Client: The site features a strand glutamate held between a binder lysine and arginine. The target is a secreted glycoprotein from Haloquadratum walsbyi.

Target: MNRRKFLAAIGFFSLGGCSSSSEQELLIDSDFFVINSCDTVVQGSVRIKDENGGTIDQEGFLVDSGETSIFTARLQDTEEIIITVDLDHPEETTYDQTEIPAHSEEYEIDIHSDGIDVEWTDY

Starting nanobody: QVQLVESGGGLVRTGGSLRLSCAASGSIFGHYNFKWYRQAPGLQREWIATIGFNGDEFYASSVEGRFTGSRENEETVYLYLNNLEPEDTAVYYCEVRDLLSGENYWGQGTQVTVSS

Folding the sequences together gives this model.
Amino acid sequence: MNRRKFLAAIGFFSLGGCSSSSEQELLIDSDFFVINSCDTVVQGSVRIKDENGGTIDQEGFLVDSGETSIFTARLQDTEEIIITVDLDHPEETTYDQTEIPAHSEEYEIDIHSDGIDVEWTDY
Amino acid sequence: QVQLVESGGGLVRTGGSLRLSCAASGSIFGHYNFKWYRQAPGLQREWIATIGFNGDEFYASSVEGRFTGSRENEETVYLYLNNLEPEDTAVYYCEVRDLLSGENYWGQGTQVTVSS
């Protein structure tokens, strides 16, 4: 299981913490692992959409063959997300995976030469 | 070590415009994405824009069409806020992420206040 940084540790609510009861220790970002299983570098972006198709985060990636890049994103109050990978290199193409639960702390996006696989850890 | 400074916030009337800037300083080599977030009082932080290292621009649905990003160079991005509404009142933050190392850095934020 992955460890989580608390949002309050980054200090965004320091003024809102006039007392200890205003801590934000339960706010958790989700980790997204972009794994390149291709023989060449991959470049593109990951788009995270809510269940209505609205974009709630988008992050670019540039990952060498066999390597992994990690980013974090806060998933808002939504039950499911859609993960879209827009590749720019090695070729321009788009892959979608729907019906992904929004409550996982860790998502793996494995990029292959012929598609993607998205897996997540349930708690 | 990278430091980020946001600027350009202020008080503006409904329908007004502002330009925010985010300037990175320090040793920055490689491919950096700049992202804009905002946080209104009592709400969760909301992603609003990504200005990619390659010039690609992505926007949250809540601001698309009103906000426009641009990248001046590898160290500086702008966010043009147009047709501002009171609901846009928030502290605006930038984040930069080194795509090769995965390290990210945050600025201290700049306040935008939109009056009726």

Consultant: That is target E59, paired with binder K35 and R97, numbering each chain sequentially rather than by an antibody scheme. All structures and outcomes here are computed, not measured, and may be mistaken.

Client: The first step is S101T in CDR3, where the serine has no steady target contact. How should it rank against the start?

Consultant: About level, by prediction. Threonine finds no steady partner either, although binder R97 gains hydrogen bonds to target S69 and the G60 backbone. The start remains the current lead.

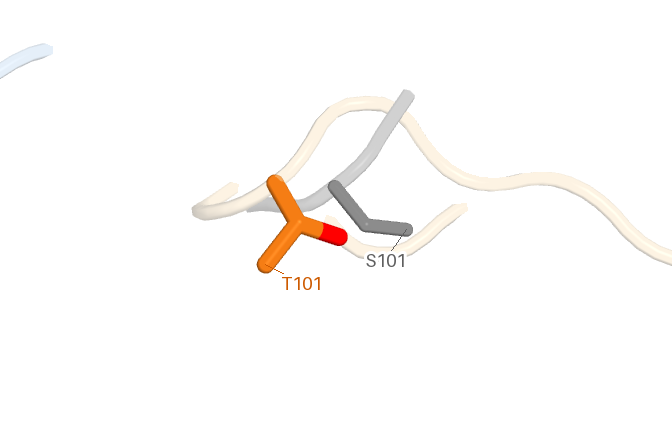
S101T, with no target residue near enough to draw; close-ups show old side chains gray, new ones orange and target residues blue. In every panel, a dashed line is a polar contact in that particular model; the text counts only contacts that most of the models share.

Client: T50 in CDR2 hydrogen-bonds to the target's Q58 backbone, and G102 in CDR3 grazes target I70. Would T50N with G102P make binding worse or better?

Consultant: Worse, as modelled, with no reliable pose to show new contacts. Asparagine may miss that bond, or proline may distort the loop.

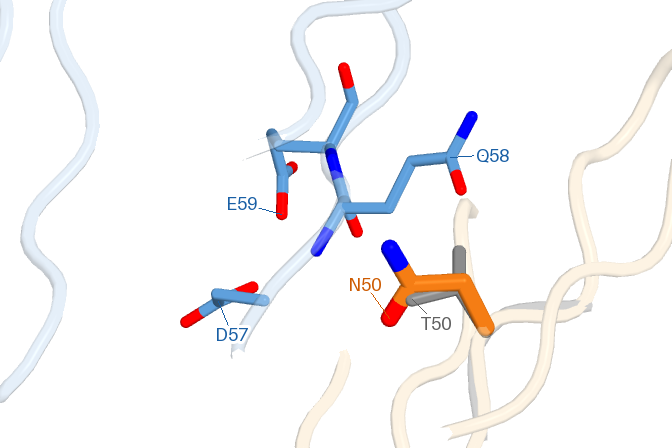
T50N laid onto the earlier pose, beside target D57, Q58 and E59.

Client: Evaluate N54L with D56F in CDR2. N54 brushes target Q43, and D56 sits near the like-charged target D88.

Consultant: Predicted affinity decreases, and the pose is uncertain. Any relief from repulsion may be outweighed by placing greasy side chains against a polar patch.

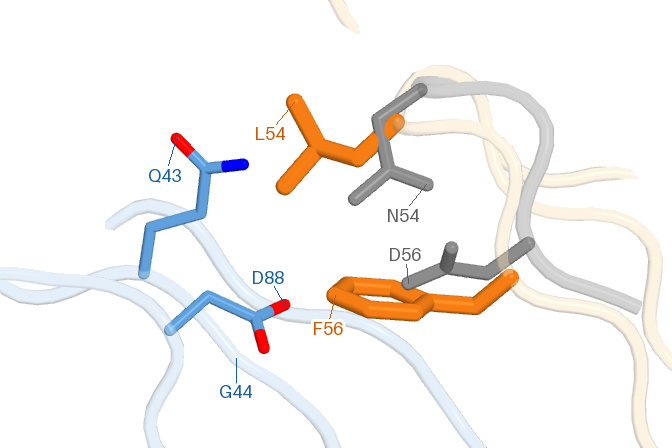
D56F and N54L laid onto the earlier pose, beside target Q43, G44 and D88.

Client: In CDR1, H31 rests on target L62, N33 hydrogen-bonds to the target's G60 backbone, and K35 salt-bridges target D57 and E59. Do H31S, N33Y and K35Q together strengthen or weaken the complex?

Consultant: They are predicted to weaken it, leaving no dependable pose. Neutral glutamine cannot keep those salt bridges, though any of the three could be responsible.

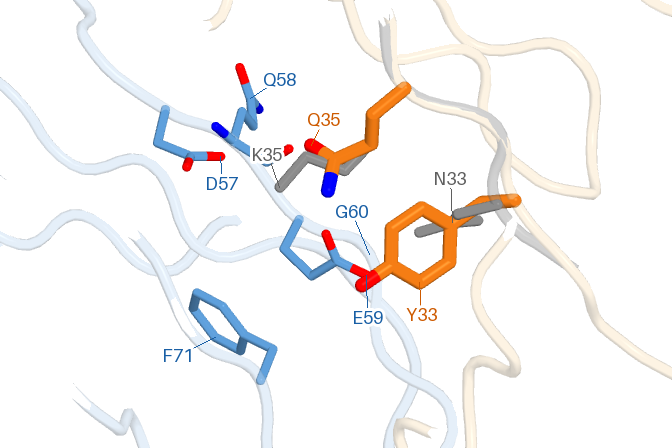
N33Y and K35Q laid onto the earlier pose, near target D57, E59 and G60.

Client: Would N33I with R97S tighten or loosen the grip? N33 has that backbone bond, while R97 in CDR3 pairs with target E59 and lies against target F71.

Consultant: Loosen it, the predictions say. New contacts are unclear, but both mutations remove polar groups that plausibly hold this strand.

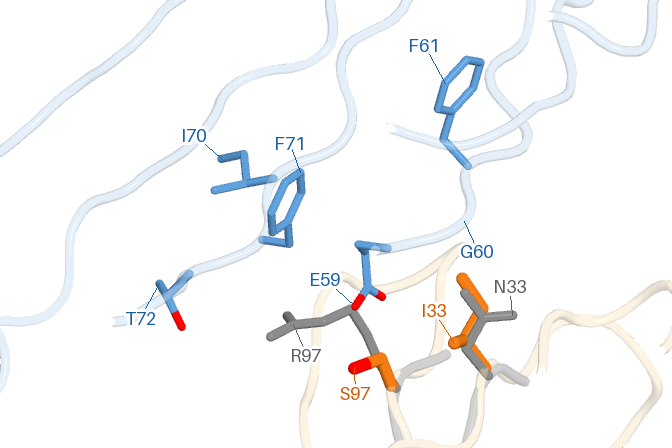
R97S and N33I laid onto the earlier pose, near target E59, G60 and F71.

Client: Where do N54L, E57P and L100R together rank? N54 brushes target Q43; E57 in CDR2 and L100 in CDR3 lack steady contacts.

Consultant: Below the current lead in predicted binding, without a trustworthy pose. N54L appears in two setbacks, making it a suspect, though it is not isolated.

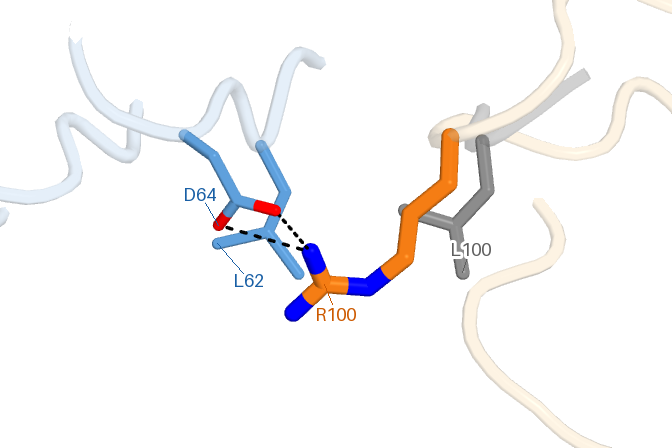
L100R with target L62 and D64.

Client: Would G52L, F58Y and G102Q make binding worse or better? In CDR2, G52 has no steady contact and F58 lies against target S45 and Q58; G102 grazes target I70.

Consultant: Better, as computed, and this becomes the current lead. L52 lightly touches target S45 and G60, and Y58 packs against target R47 and Q58. Q102 hydrogen-bonds to the target's T68 backbone and rests on its S69. The pose shifts: binder T50 packs against target Q58, binder N54 bonds to target D88, and binder R97 leaves target F71. Side chains replacing glycines probably reach more surface, but no single mutation earns the credit.

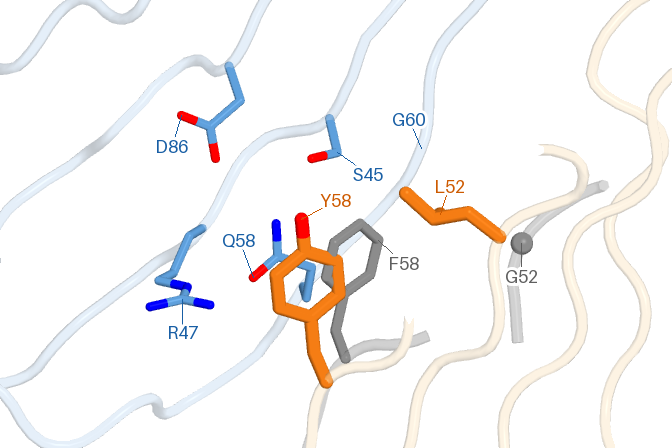
F58Y and G52L with target S45, R47, Q58 and G60.

Client: Evaluate Y58K, Y59K and L99M. Y58 lies on target R47 and Q58, neighboring Y59 skims target T55, and L99 in CDR3 covers target G60, F61 and L62.

Consultant: Predicted affinity falls sharply, and no clear pose emerges. Lysine at 58 would trade ring packing for likely repulsion from target R47, though the other mutations may contribute.

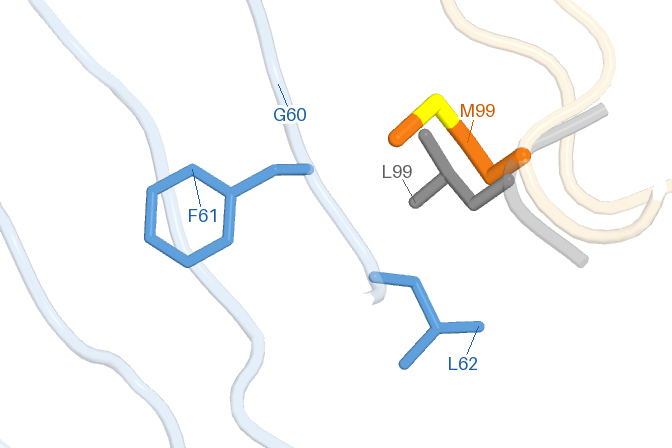
L99M with target G60, F61 and L62.

Client: Does Y58L alone, replacing the ring against target R47 and Q58, strengthen or weaken the complex?

Consultant: It weakens the modelled complex. The pose is unresolved, but a flat ring probably lies along arginine and glutamine better than branched leucine does.

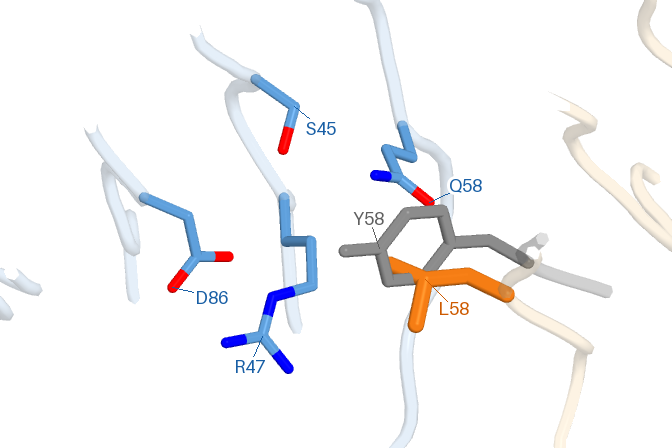
Y58L with target S45, R47 and Q58.

Client: Would L99I, at the leucine covering target G60, F61 and L62, tighten or loosen the grip?

Consultant: A looser grip is expected, with no settled pose. Isoleucine is equally large but branches nearer the backbone, suggesting that shape matters here beyond greasiness.

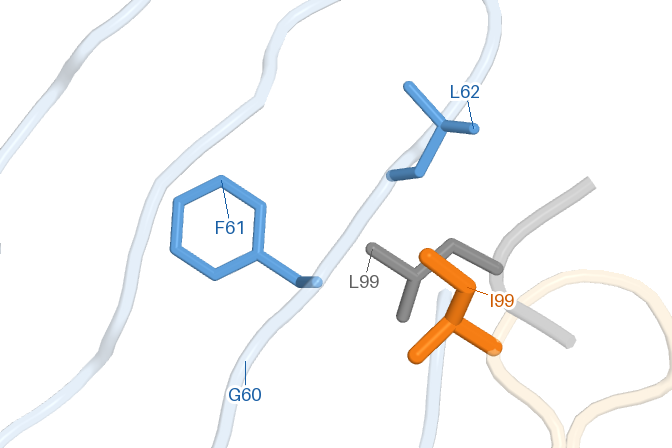
L99I with target G60, F61 and L62.

Client: L52 only lightly touches target S45 and G60. How should L52Y rank?

Consultant: Far below the current lead, by prediction. Its contacts are uncertain, but a gap that accepts leucine may be too tight for tyrosine.

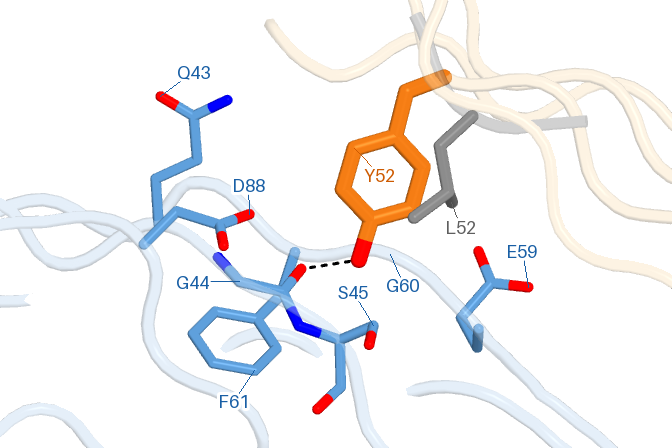
L52Y with target Q43, S45, G60 and D88.

Client: In CDR3, L100 now rests on target L62, while N104 has no steady contact. Would L100R with N104S make binding worse or better?

Consultant: Better, as modelled, and both join the current lead. R100 still lies on target L62 and adds a salt bridge to target D64; S104 has no steady partner. Arginine's long stem and charged tip plausibly suit that pair, although N104S could contribute.

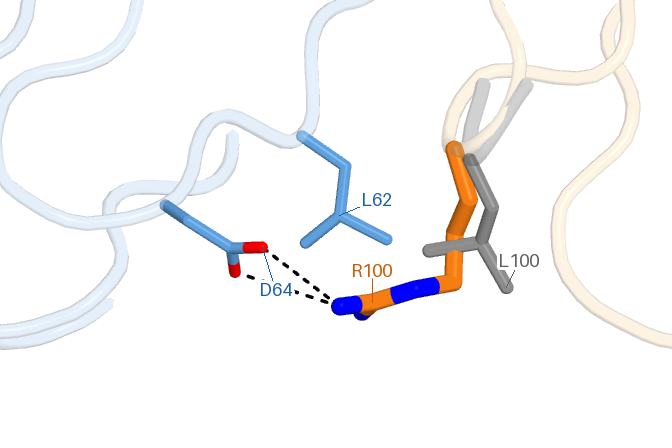
L100R with target L62 and D64.

Client: Evaluate Y58H with R97G. Y58 lies on target R47 and Q58; R97 pairs with target E59 and hydrogen-bonds to the target's I70 backbone.

Consultant: Computed affinity drops steeply, with no reliable pose. Glycine cannot replace arginine's charge or reach, and histidine offers a smaller ring, so both may cost binding.

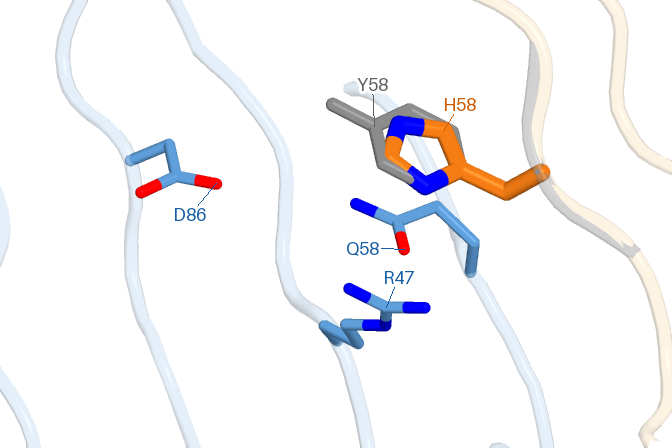
Y58H laid onto the earlier pose, beside target R47, Q58 and D86.

Client: L99 now covers target G60 and F61. Does L99W strengthen or weaken the complex?

Consultant: It is predicted to weaken it greatly, leaving the pose undefined. Tryptophan is probably too bulky so near the target's backbone; like isoleucine, it suggests a leucine-shaped space.

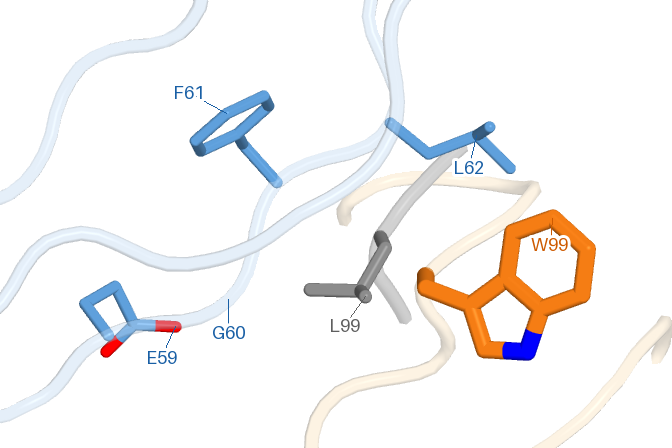
L99W laid onto the earlier pose, near target G60, F61 and L62.

Client: T50 packs against target Q58 and bonds to its backbone. Would T50Q tighten or loosen the grip?

Consultant: Loosen it considerably, by prediction, with no dependable pose. Glutamine, like asparagine earlier, may be too long to bond where threonine's hydroxyl does.

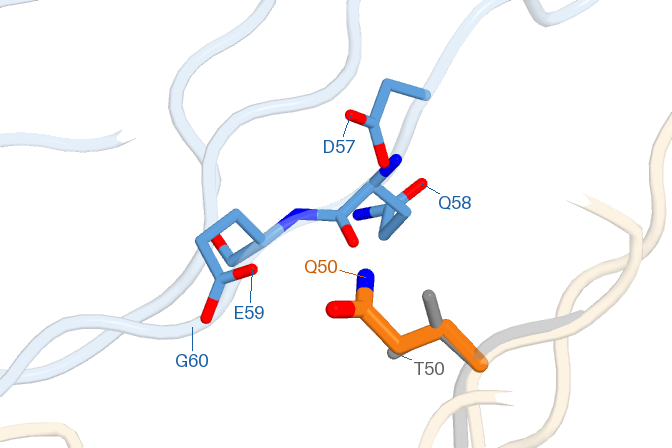
T50Q laid onto the earlier pose, near target D57, Q58 and E59.

Client: Binder E57 has no steady target contact. How should E57P alone rank?

Consultant: Above the current lead in predicted binding, so it is kept. P57 has no steady contact either, but in the binder's framework Q44 gains a hydrogen bond to the target's L27 backbone, and the R45 backbone gains one to target R74. Local contacts don't explain the gain; proline may stiffen CDR2, or losing a negative charge may suit this acidic target.

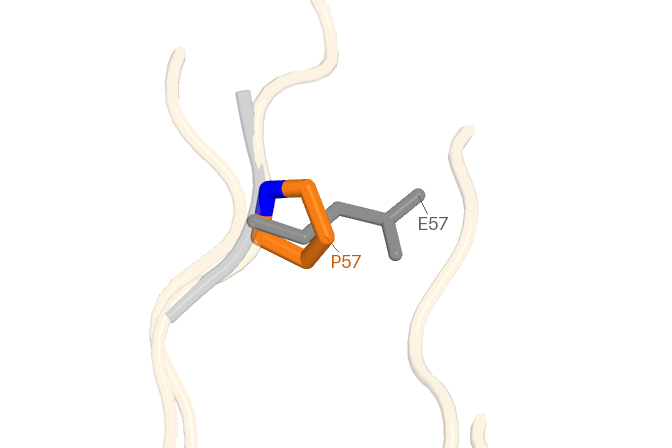
E57P, with no target residue near enough to draw.

Client: Which design is best overall, and what does this target want?

Consultant: The one carrying G52L, E57P, F58Y, L100R, G102Q and N104S. It is predicted to bind far better than the start, with a confidently modelled interface.

Final design: QVQLVESGGGLVRTGGSLRLSCAASGSIFGHYNFKWYRQAPGLQREWIATILFNGDPYYASSVEGRFTGSRENEETVYLYLNNLEPEDTAVYYCEVRDLRSQESYWGQGTQVTVSS

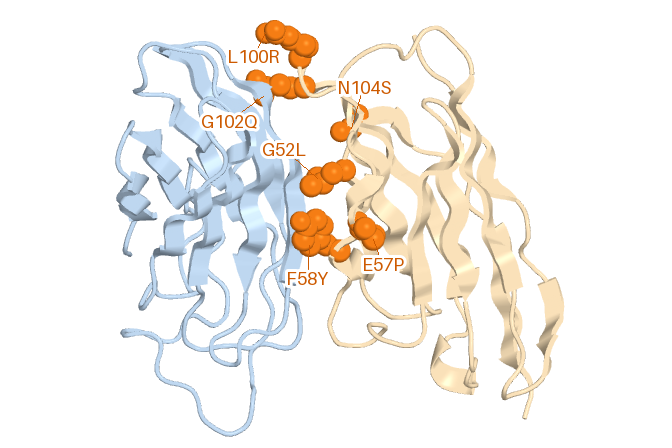
The final complex, target pale blue and binder pale orange, with side chains that differ from the start as orange spheres.

The predictions favor positive binder residues at 35 and 97, both facing target E59, with K35 also reaching target D57. Along that strand, single mutations support a short hydrogen-bonding threonine at binder position 50, an aromatic ring at 58, and leucine at 52 and 99. Proline is favored at 57. Binder R100 on target L62 and binder Q102, bonding to the target's T68 and I70 backbone, have support only in combinations, and the salt bridge to target D64 is absent from the final model.

The predictions argue against large rings at binder positions 52 and 99, isoleucine at 99, amides at 50 and leucine at 58. Less directly, they also disfavor leucine at 54 and removing the charge at 35 or 97.